# A nanobody against the thioesterase YigI, one mutant at a time

The surface this nanobody covered on YigI, a medium/long-chain acyl-CoA thioesterase from Pseudomonadota, was built around a tryptophan-bearing strand and a neighbouring helix. Around them lay a proline-rich stretch near the N-terminus and a loop carrying both acidic and basic side chains.

The target sequence: MSQTPLSPSLLEPPSGLQTHLGFELTEWSRDHARVELDFAPHLHNRQGLLHGGIHALMLDTAMGYAGCYTGDPERKQDALTLSLTVNYIGQLQGKRIIATAKRTGGGRRTYFAEATVTDETGAIAASATGVFRYRSGPLTA

The starting nanobody, 115 residues long: QLQLVESGGGLVQAGGSMRLSCAASRNILAYVVGWHRQAPGKQRELVAKILVETTKYADSVKGRFTISRDNTKNTVYLQMNSLKVEDTAVYYCAARQYTKYDYYWGQGTQVTVSS

The predicted pose of the binder on its target:
């Protein structure tokens, strides 16, 4: 797909990465998204803990979806991550990794979101805030 | 790769009803999914499409056809009521990711409406 280089290649995970790692969007509505990933040993760091990068990726993905719901099958909406701040809070205890995000504010060009990573036991592993820029696309076309 | 498999087509008498199913090989929650049809000698045309819960219909089928989805089965349905001979066509399921333009297509299922 040819793309005009109007935006930096920022933090939106590629579709191949989502497919390779196996995480899926499980809820998506106005200002809300939930992304899930089943535990797999290859997702751990050397200490046997879920890799910090996987937390960040899931938080970023969920917050990206949360701001991009339009409810209109004829409109496309996408966004680029401008800022992602992650607090690593604790260790997951279960087998299902859940990122839940909400859009907390914004306007036509920029939105703000927050998200958490939890598991099915209720453990909280990470929280995040993020700032996102809506892609403006070629509106004059 | 997303794969789409249509089922439910066949022969039906005018005035009758039929339901088509489109089973997807993976989660399609963030996909725009639609039904298109192509009658012999005609261009393929949109019949209906759905994103999450929001639907849109071609004028020729509005009030007679209903698109719906079951996300637990990754399946989209087209309920066709009050069928007319002019509804005879091959019906295709098509889907694209919400942010992309490229469509994945099924192989189609024949619907034949007899008078």
């Amino acid at each position: 797909m040819s793309q005009t280089p109007l935006s930096p290649s920022l933090l939106e995970p590629p579709s191949g990465l989502q497919t390779h790692l196996g995480f899926e969007l499980t809820e998506w509505s106005r200002d809300h998204a939930r992304v899930e990933l089943d535990f797999a040993p290859h997702l751990h760091n050397r200490q046997g803990l879920l890799h910090g990068g996987i937390h960040a990726l899931m938080l970023d993905t969920a917050m990206g979806y949360a701001g991009c719901y339009t409810g209109d099958p004829e409109r496309k909406q996408d966004a680029l991550t401008l800022s992602l701040t992650v607090n690593y809070i604790g260790q997951l205890q279960g087998k299902r990794i859940i990122a839940t995000a909400k859009r907390t504010g914004g306007g036509r060009r920029t939105y703000f979101a927050e998200a958490t990573v939890t598991d099915e036991t209720g453990a909280i592993a990470a929280s995040a805030t993020g700032v996102f820029r809506y892609r403006s696309g070629p509106l004059t076309a | 790769q997303l794969q789409l498999v249509e089922s439910g087509g066949g022969l039906v008498q005018a005035g009758g009803s039929m339901r088509l199913s489109c089973a997807a090989s993976r989660n399609i929650l963030a996909y725009v999914v639609g039904w298109h049809r192509q009658a012999p000698g005609k261009q393929r045309e949109l019949v209906a499409k759905i994103l999450v819960e929001t639907t849109k219909y071609a004028d020729s089928v509005k009030g007679r056809f209903t698109i719906s989805r079951d996300n637990t089965k990754n399946t989209v349905y087209l309920q066709m009521n009050s069928l007319k001979v002019e509804d005879t066509a091959v019906y295709y399921c098509a889907a694209r990711q919400y942010t992309k333009y490229d469509y994945y297509w099924g192989q189609g299922t024949q619907v034949t409406v007899s008078s």

Every structure and outcome here was computed, and none was measured. Residues are numbered sequentially along each chain, without an antibody numbering scheme. Each mutant was made from, and compared with, the best design at that point, called the baseline.

## 1. L29Y and T54N

Compared with the starting design, the mutant carrying L29Y in CDR1 and T54N in CDR2 showed a predicted loss of affinity. Binder L29 had lain along the target strand from L25 to W28, while T54 had rested against target G71 and P73 and hydrogen-bonded to the G71 backbone. The mutant could not be placed reliably, so its contacts offered no explanation, and neither replacement could be blamed alone. Both were dropped.

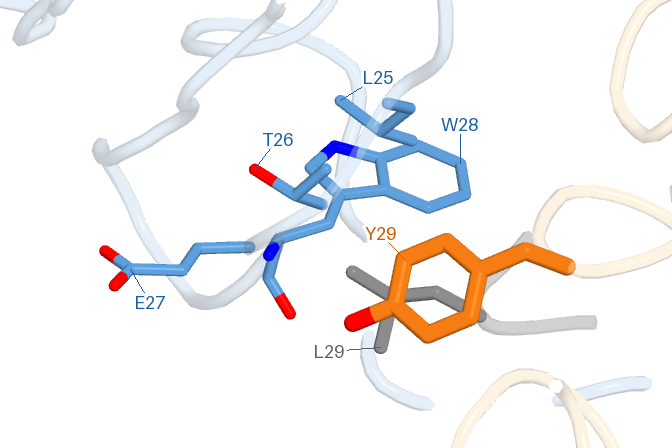
L29Y beside target L25 to W28, with the old side chain gray, the new one orange and the target's residues blue. Only one of the repeated predictions is pictured each time, with dashes for its possible hydrogen bonds; the description keeps to bonds found in a majority of the models.

## 2. Y101D

For Y101D, in CDR3, the prediction was much tighter binding. The tyrosine had leaned on target M1 and K76, whereas the aspartate formed a salt bridge with K76. That lysine also sat near binder R96, so a carboxylate may have eased the repulsion between like charges as well. Binder Y98 lost its packing against target Q77, evidently a tolerable price, and this mutant became the baseline.

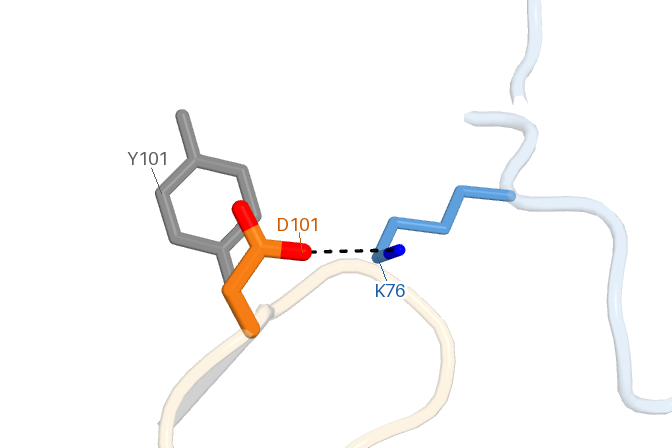
Y101D beside target K76, with the old binder laid onto the new pose.

## 3. Y98F

Set against the baseline, the modelled affinity of the Y98F mutant came out about even. Either ring at this CDR3 position touched target W28, Y65 and C68, which suggested that the hydroxyl contributed little in this setting. The baseline kept its tyrosine.

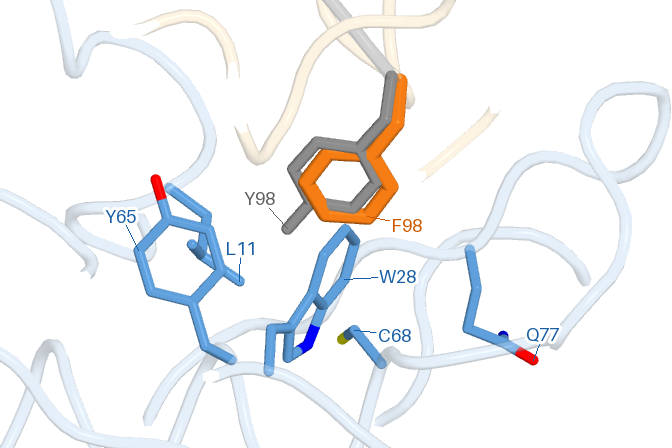
Y98F among target L11, W28, Y65, C68 and Q77.

## 4. Q97F and T99I

After Q97F and T99I, both in CDR3, predicted affinity stood above that of the baseline. The glutamine had only grazed target Y65, but the phenylalanine lay against Y65 and the target loop from L11 to P14. Proline rings and leucine make good partners for a flat aromatic face. The isoleucine touched target D78 as the threonine had, and binder Y98 lost contact with target Y65 and C68.

The new ring looked the likelier source of the gain, although this mutant could not separate the two replacements. Both were carried forward.

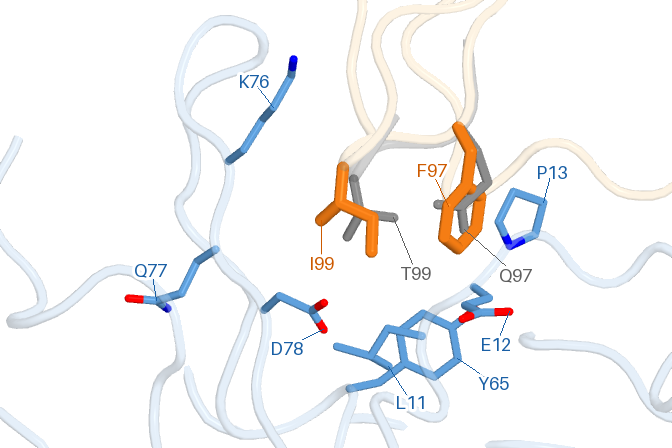
Q97F and T99I with target L11, E12, P13, Y65 and K76 to D78.

## 5. Y98L

Relative to the new baseline, the binder carrying Y98L lost predicted affinity. The tyrosine had by now been touching target L11 and W28 and hydrogen-bonding to the backbone of target Q77. Leucine retained only W28, and was probably too short to span the site. It was not kept.

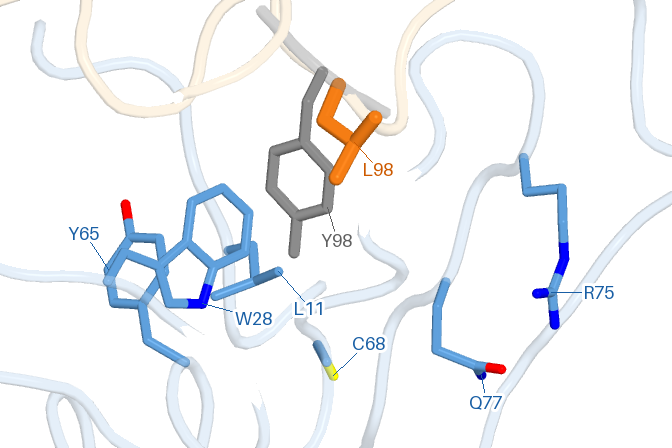
Y98L with target L11, W28, Y65, C68, R75 and Q77.

## 6. F97K

The computed verdict on F97K was weaker binding. Where the ring had covered target L11 to P14 and Y65, lysine merely brushed S15, Q18 and Y65. A flexible, charged side chain seemed a poor match for this largely nonpolar patch. Binder Y98 regained contact with target Y65, but that did not make up the difference, and F97 stayed.

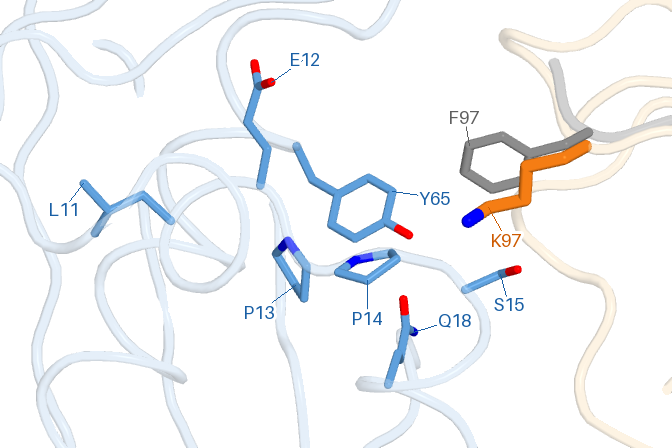
F97K near target L11 to S15, Q18 and Y65.

## 7. L29Y

The predicted affinity of the mutant with L29Y alone came out behind the baseline. Tyrosine lay along target L25 to W28 just as leucine had, but the hydrogen bond from binder N27 to the backbone of target L25 disappeared. The bulkier ring may have nudged CDR1 out of its fit against the strand. Leucine was retained.

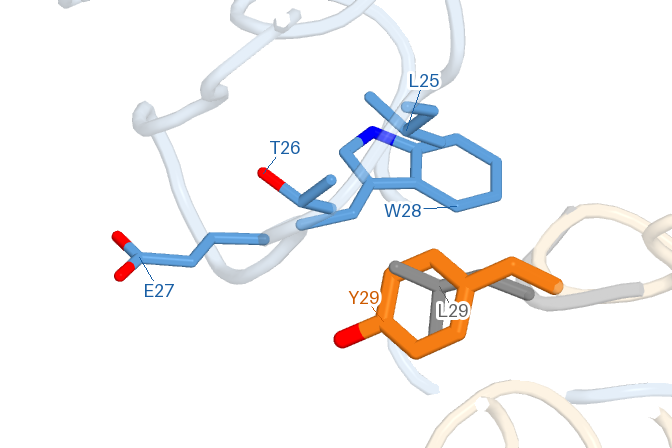
L29Y along target L25, T26, E27 and W28.

## 8. F97I

With F97I, modelled affinity stood below that of the baseline. Isoleucine found no lasting contact with the target, giving up both the L11 to P14 loop and Y65, although binder Y98 again picked up Y65. Hydrophobicity alone was apparently not enough, perhaps because a short, branched side chain lacks the reach and flat face of a ring. The baseline was unchanged.

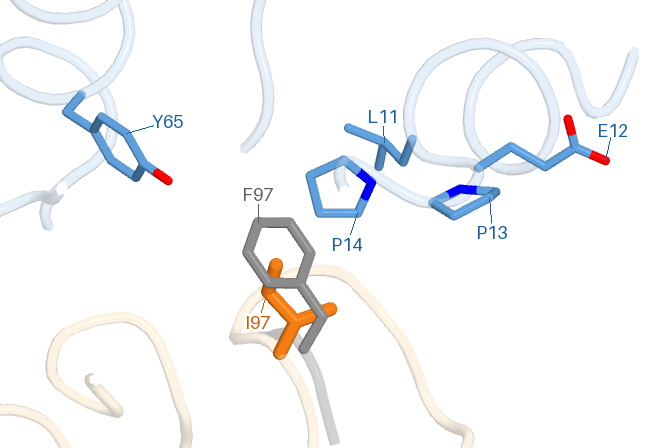
F97I beside target L11 to P14 and Y65.

## 9. F97E and I99G

Against the baseline, the binder carrying F97E and I99G showed a large loss of predicted affinity. Glutamate traded the ring's broad packing for glancing contact with target S15 and Y65, and glycine only skimmed target K76 to D78, where isoleucine had rested on D78. Elsewhere, binder R96 gained contact with target K76, and binder Y98 with target C68 and Q77.

Lost nonpolar packing and a more flexible CDR3 could both have contributed, in unknown proportions. Neither replacement was kept.

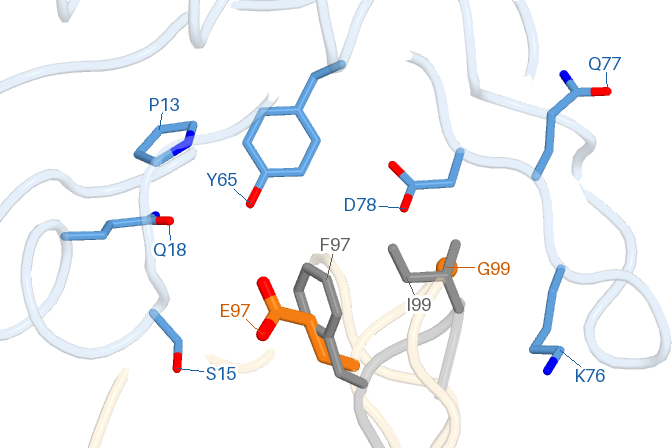
F97E and I99G with target P13, S15, Q18, Y65 and K76 to D78.

## 10. Y98M

For Y98M, the prediction was no real difference. Methionine preserved the contacts with target L11 and W28 while giving up the hydrogen bond to the Q77 backbone. That bond therefore looked dispensable, and the earlier trouble with leucine was more plausibly its failure to reach L11. Tyrosine remained in the baseline.

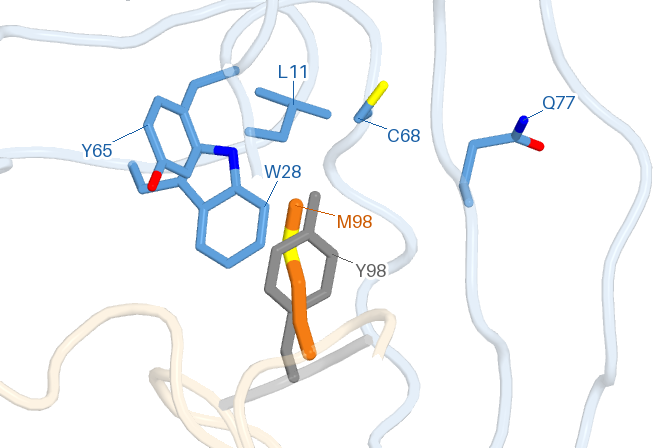
Y98M among target L11, W28, Y65, C68 and Q77.

## 11. F97Y and D101F

The computed affinity of the mutant combining F97Y and D101F fell behind the baseline. Tyrosine held on to target P13, P14 and Y65 and added a hydrogen bond to Y65, but let go of L11 and E12. Phenylalanine at 101 lay against target K76 in place of the salt bridge, and binder Y98 gained contact with target Y65.

Losing the charge pair was a plausible cause, given what Y101D had done, but the altered packing at 97 could also have mattered. Both replacements were discarded.

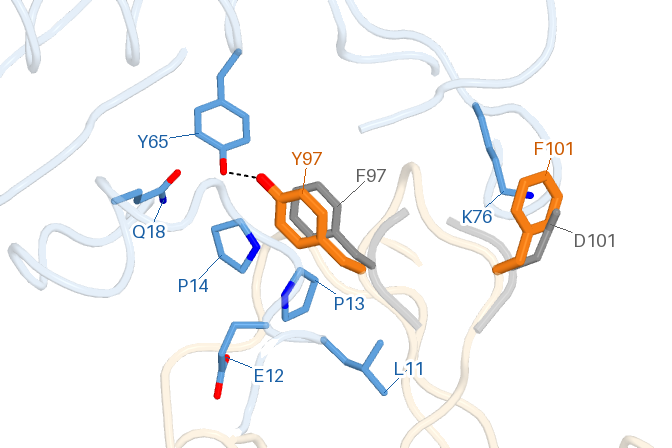
F97Y and D101F with target L11 to P14, Q18, Y65 and K76.

## 12. L29D

Predicted affinity after L29D stood far below that of the baseline. Of the target stretch from L25 to W28, aspartate touched only L25, and binder N27 lost its hydrogen bond to that residue's backbone. A short carboxylate is costly to strip of water, and this one may also have been repelled by target E27. Taken with L29Y, the result suggested that both size and nonpolar character mattered here. Leucine stayed.

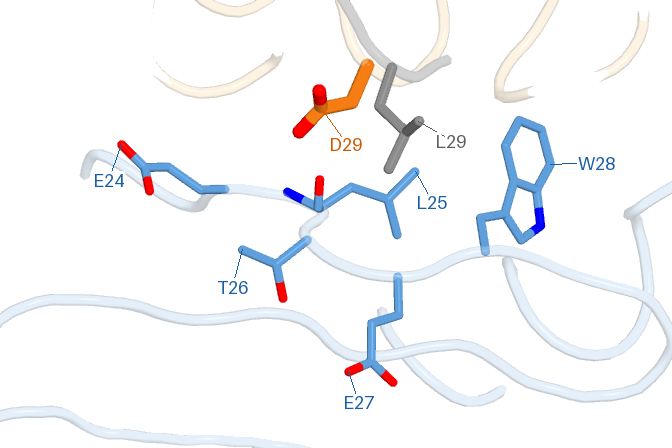
L29D along the target strand from E24 to W28.

## 13. F97S

Compared with the baseline, the F97S binder showed a steep drop in predicted affinity. No dependable pose emerged, so the new contacts could not be read. Serine is much too small to cover target L11 to P14 and Y65 as the ring had, which was presumably the problem. The replacement was rejected.

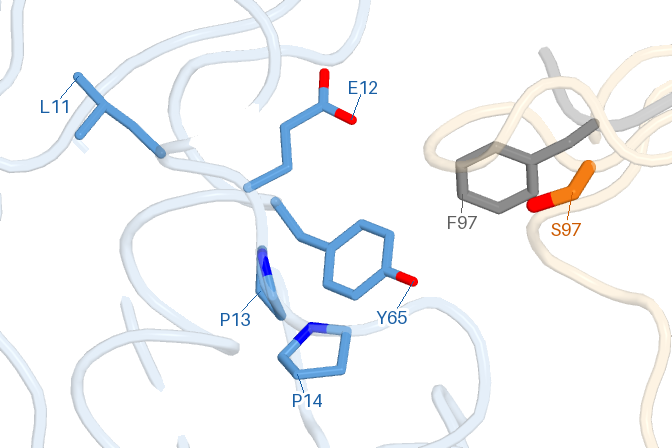
F97S beside target L11, E12, P13, P14 and Y65.

## 14. Y98F

The computed verdict on Y98F, now made alongside F97 and I99, was tighter binding. Phenylalanine gave up the hydrogen bond to target Q77, kept L11 and W28, and added Y65 and C68.

In mutant 3 the same replacement had made no real difference, but there tyrosine already touched Y65 and C68. It lost those contacts when its neighbours changed, and removing the hydroxyl apparently let the ring settle back onto them. This mutant became the baseline.

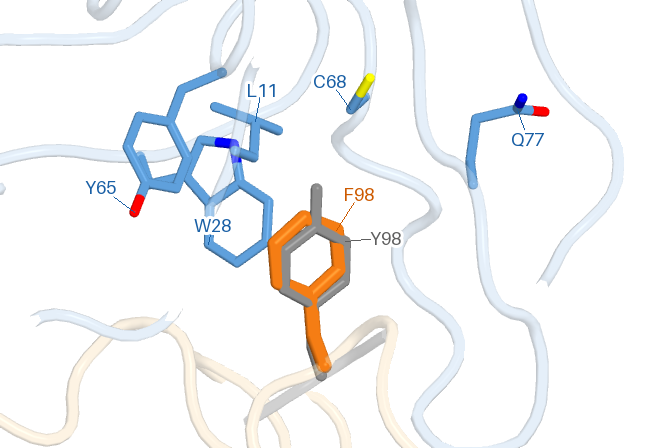
Y98F with target L11, W28, Y65, C68 and Q77.

## 15. K49S

The modelled affinity of the K49S mutant came out behind that baseline. This CDR2 lysine had lain against target P73 and E74 and formed a salt bridge with E74, whereas serine scarcely reached P73. Farther away, binder L29 lost target W28, and binder Y31 and F97 both lost target P14. The lysine may thus have helped to seat the whole nanobody, and it was retained.

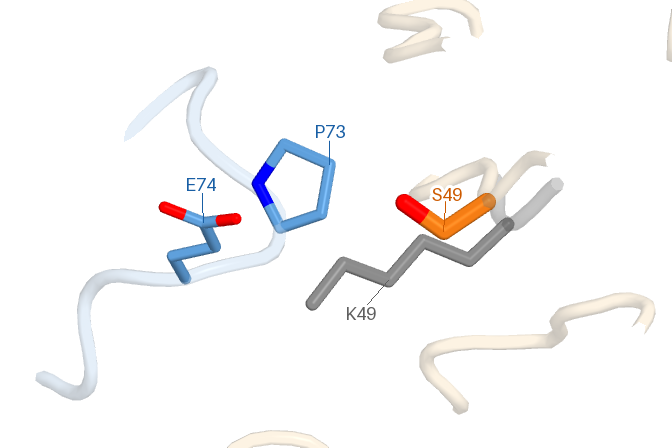
K49S beside target P73 and E74.

## The final design and what YigI wants from a binder

The best design of the series was mutant 14, carrying Q97F, Y98F, T99I and Y101D, all in CDR3. It was predicted to bind far better than the start, and its interface was modelled with confidence.

Its sequence: QLQLVESGGGLVQAGGSMRLSCAASRNILAYVVGWHRQAPGKQRELVAKILVETTKYADSVKGRFTISRDNTKNTVYLQMNSLKVEDTAVYYCAARFFIKDDYYWGQGTQVTVSS

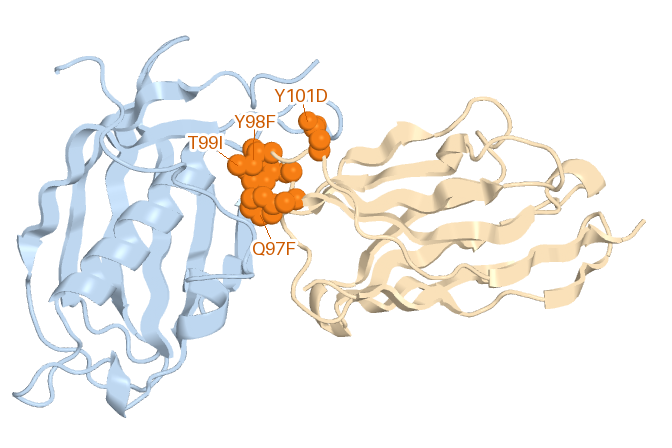
The whole final complex, with the target pale blue, the binder pale orange and the side chains that differ from the start as orange spheres.

The predictions favored a CDR3 that laid aromatic rings on the target's nonpolar surface: phenylalanine at 97 against target L11 to P14 and Y65, and phenylalanine at 98 against target L11, W28, Y65 and C68. The advantage at 98 appeared only with F97 and I99 in place. Isoleucine at 99 touched target L11 and D78, though it was never tested alone. In CDR1, leucine was preferred at 29, lying along the target strand beside the hydrogen bond from binder N27.

On the target's charged loop, the predictions favored complementary partners: aspartate at 101 for K76, and lysine at 49 for E74, which also paired with the untested binder K56. They disfavored small, branched or charged side chains at 97, leucine at 98, a bulky ring or an acid at 29, and giving up the salt bridge at either 49 or 101.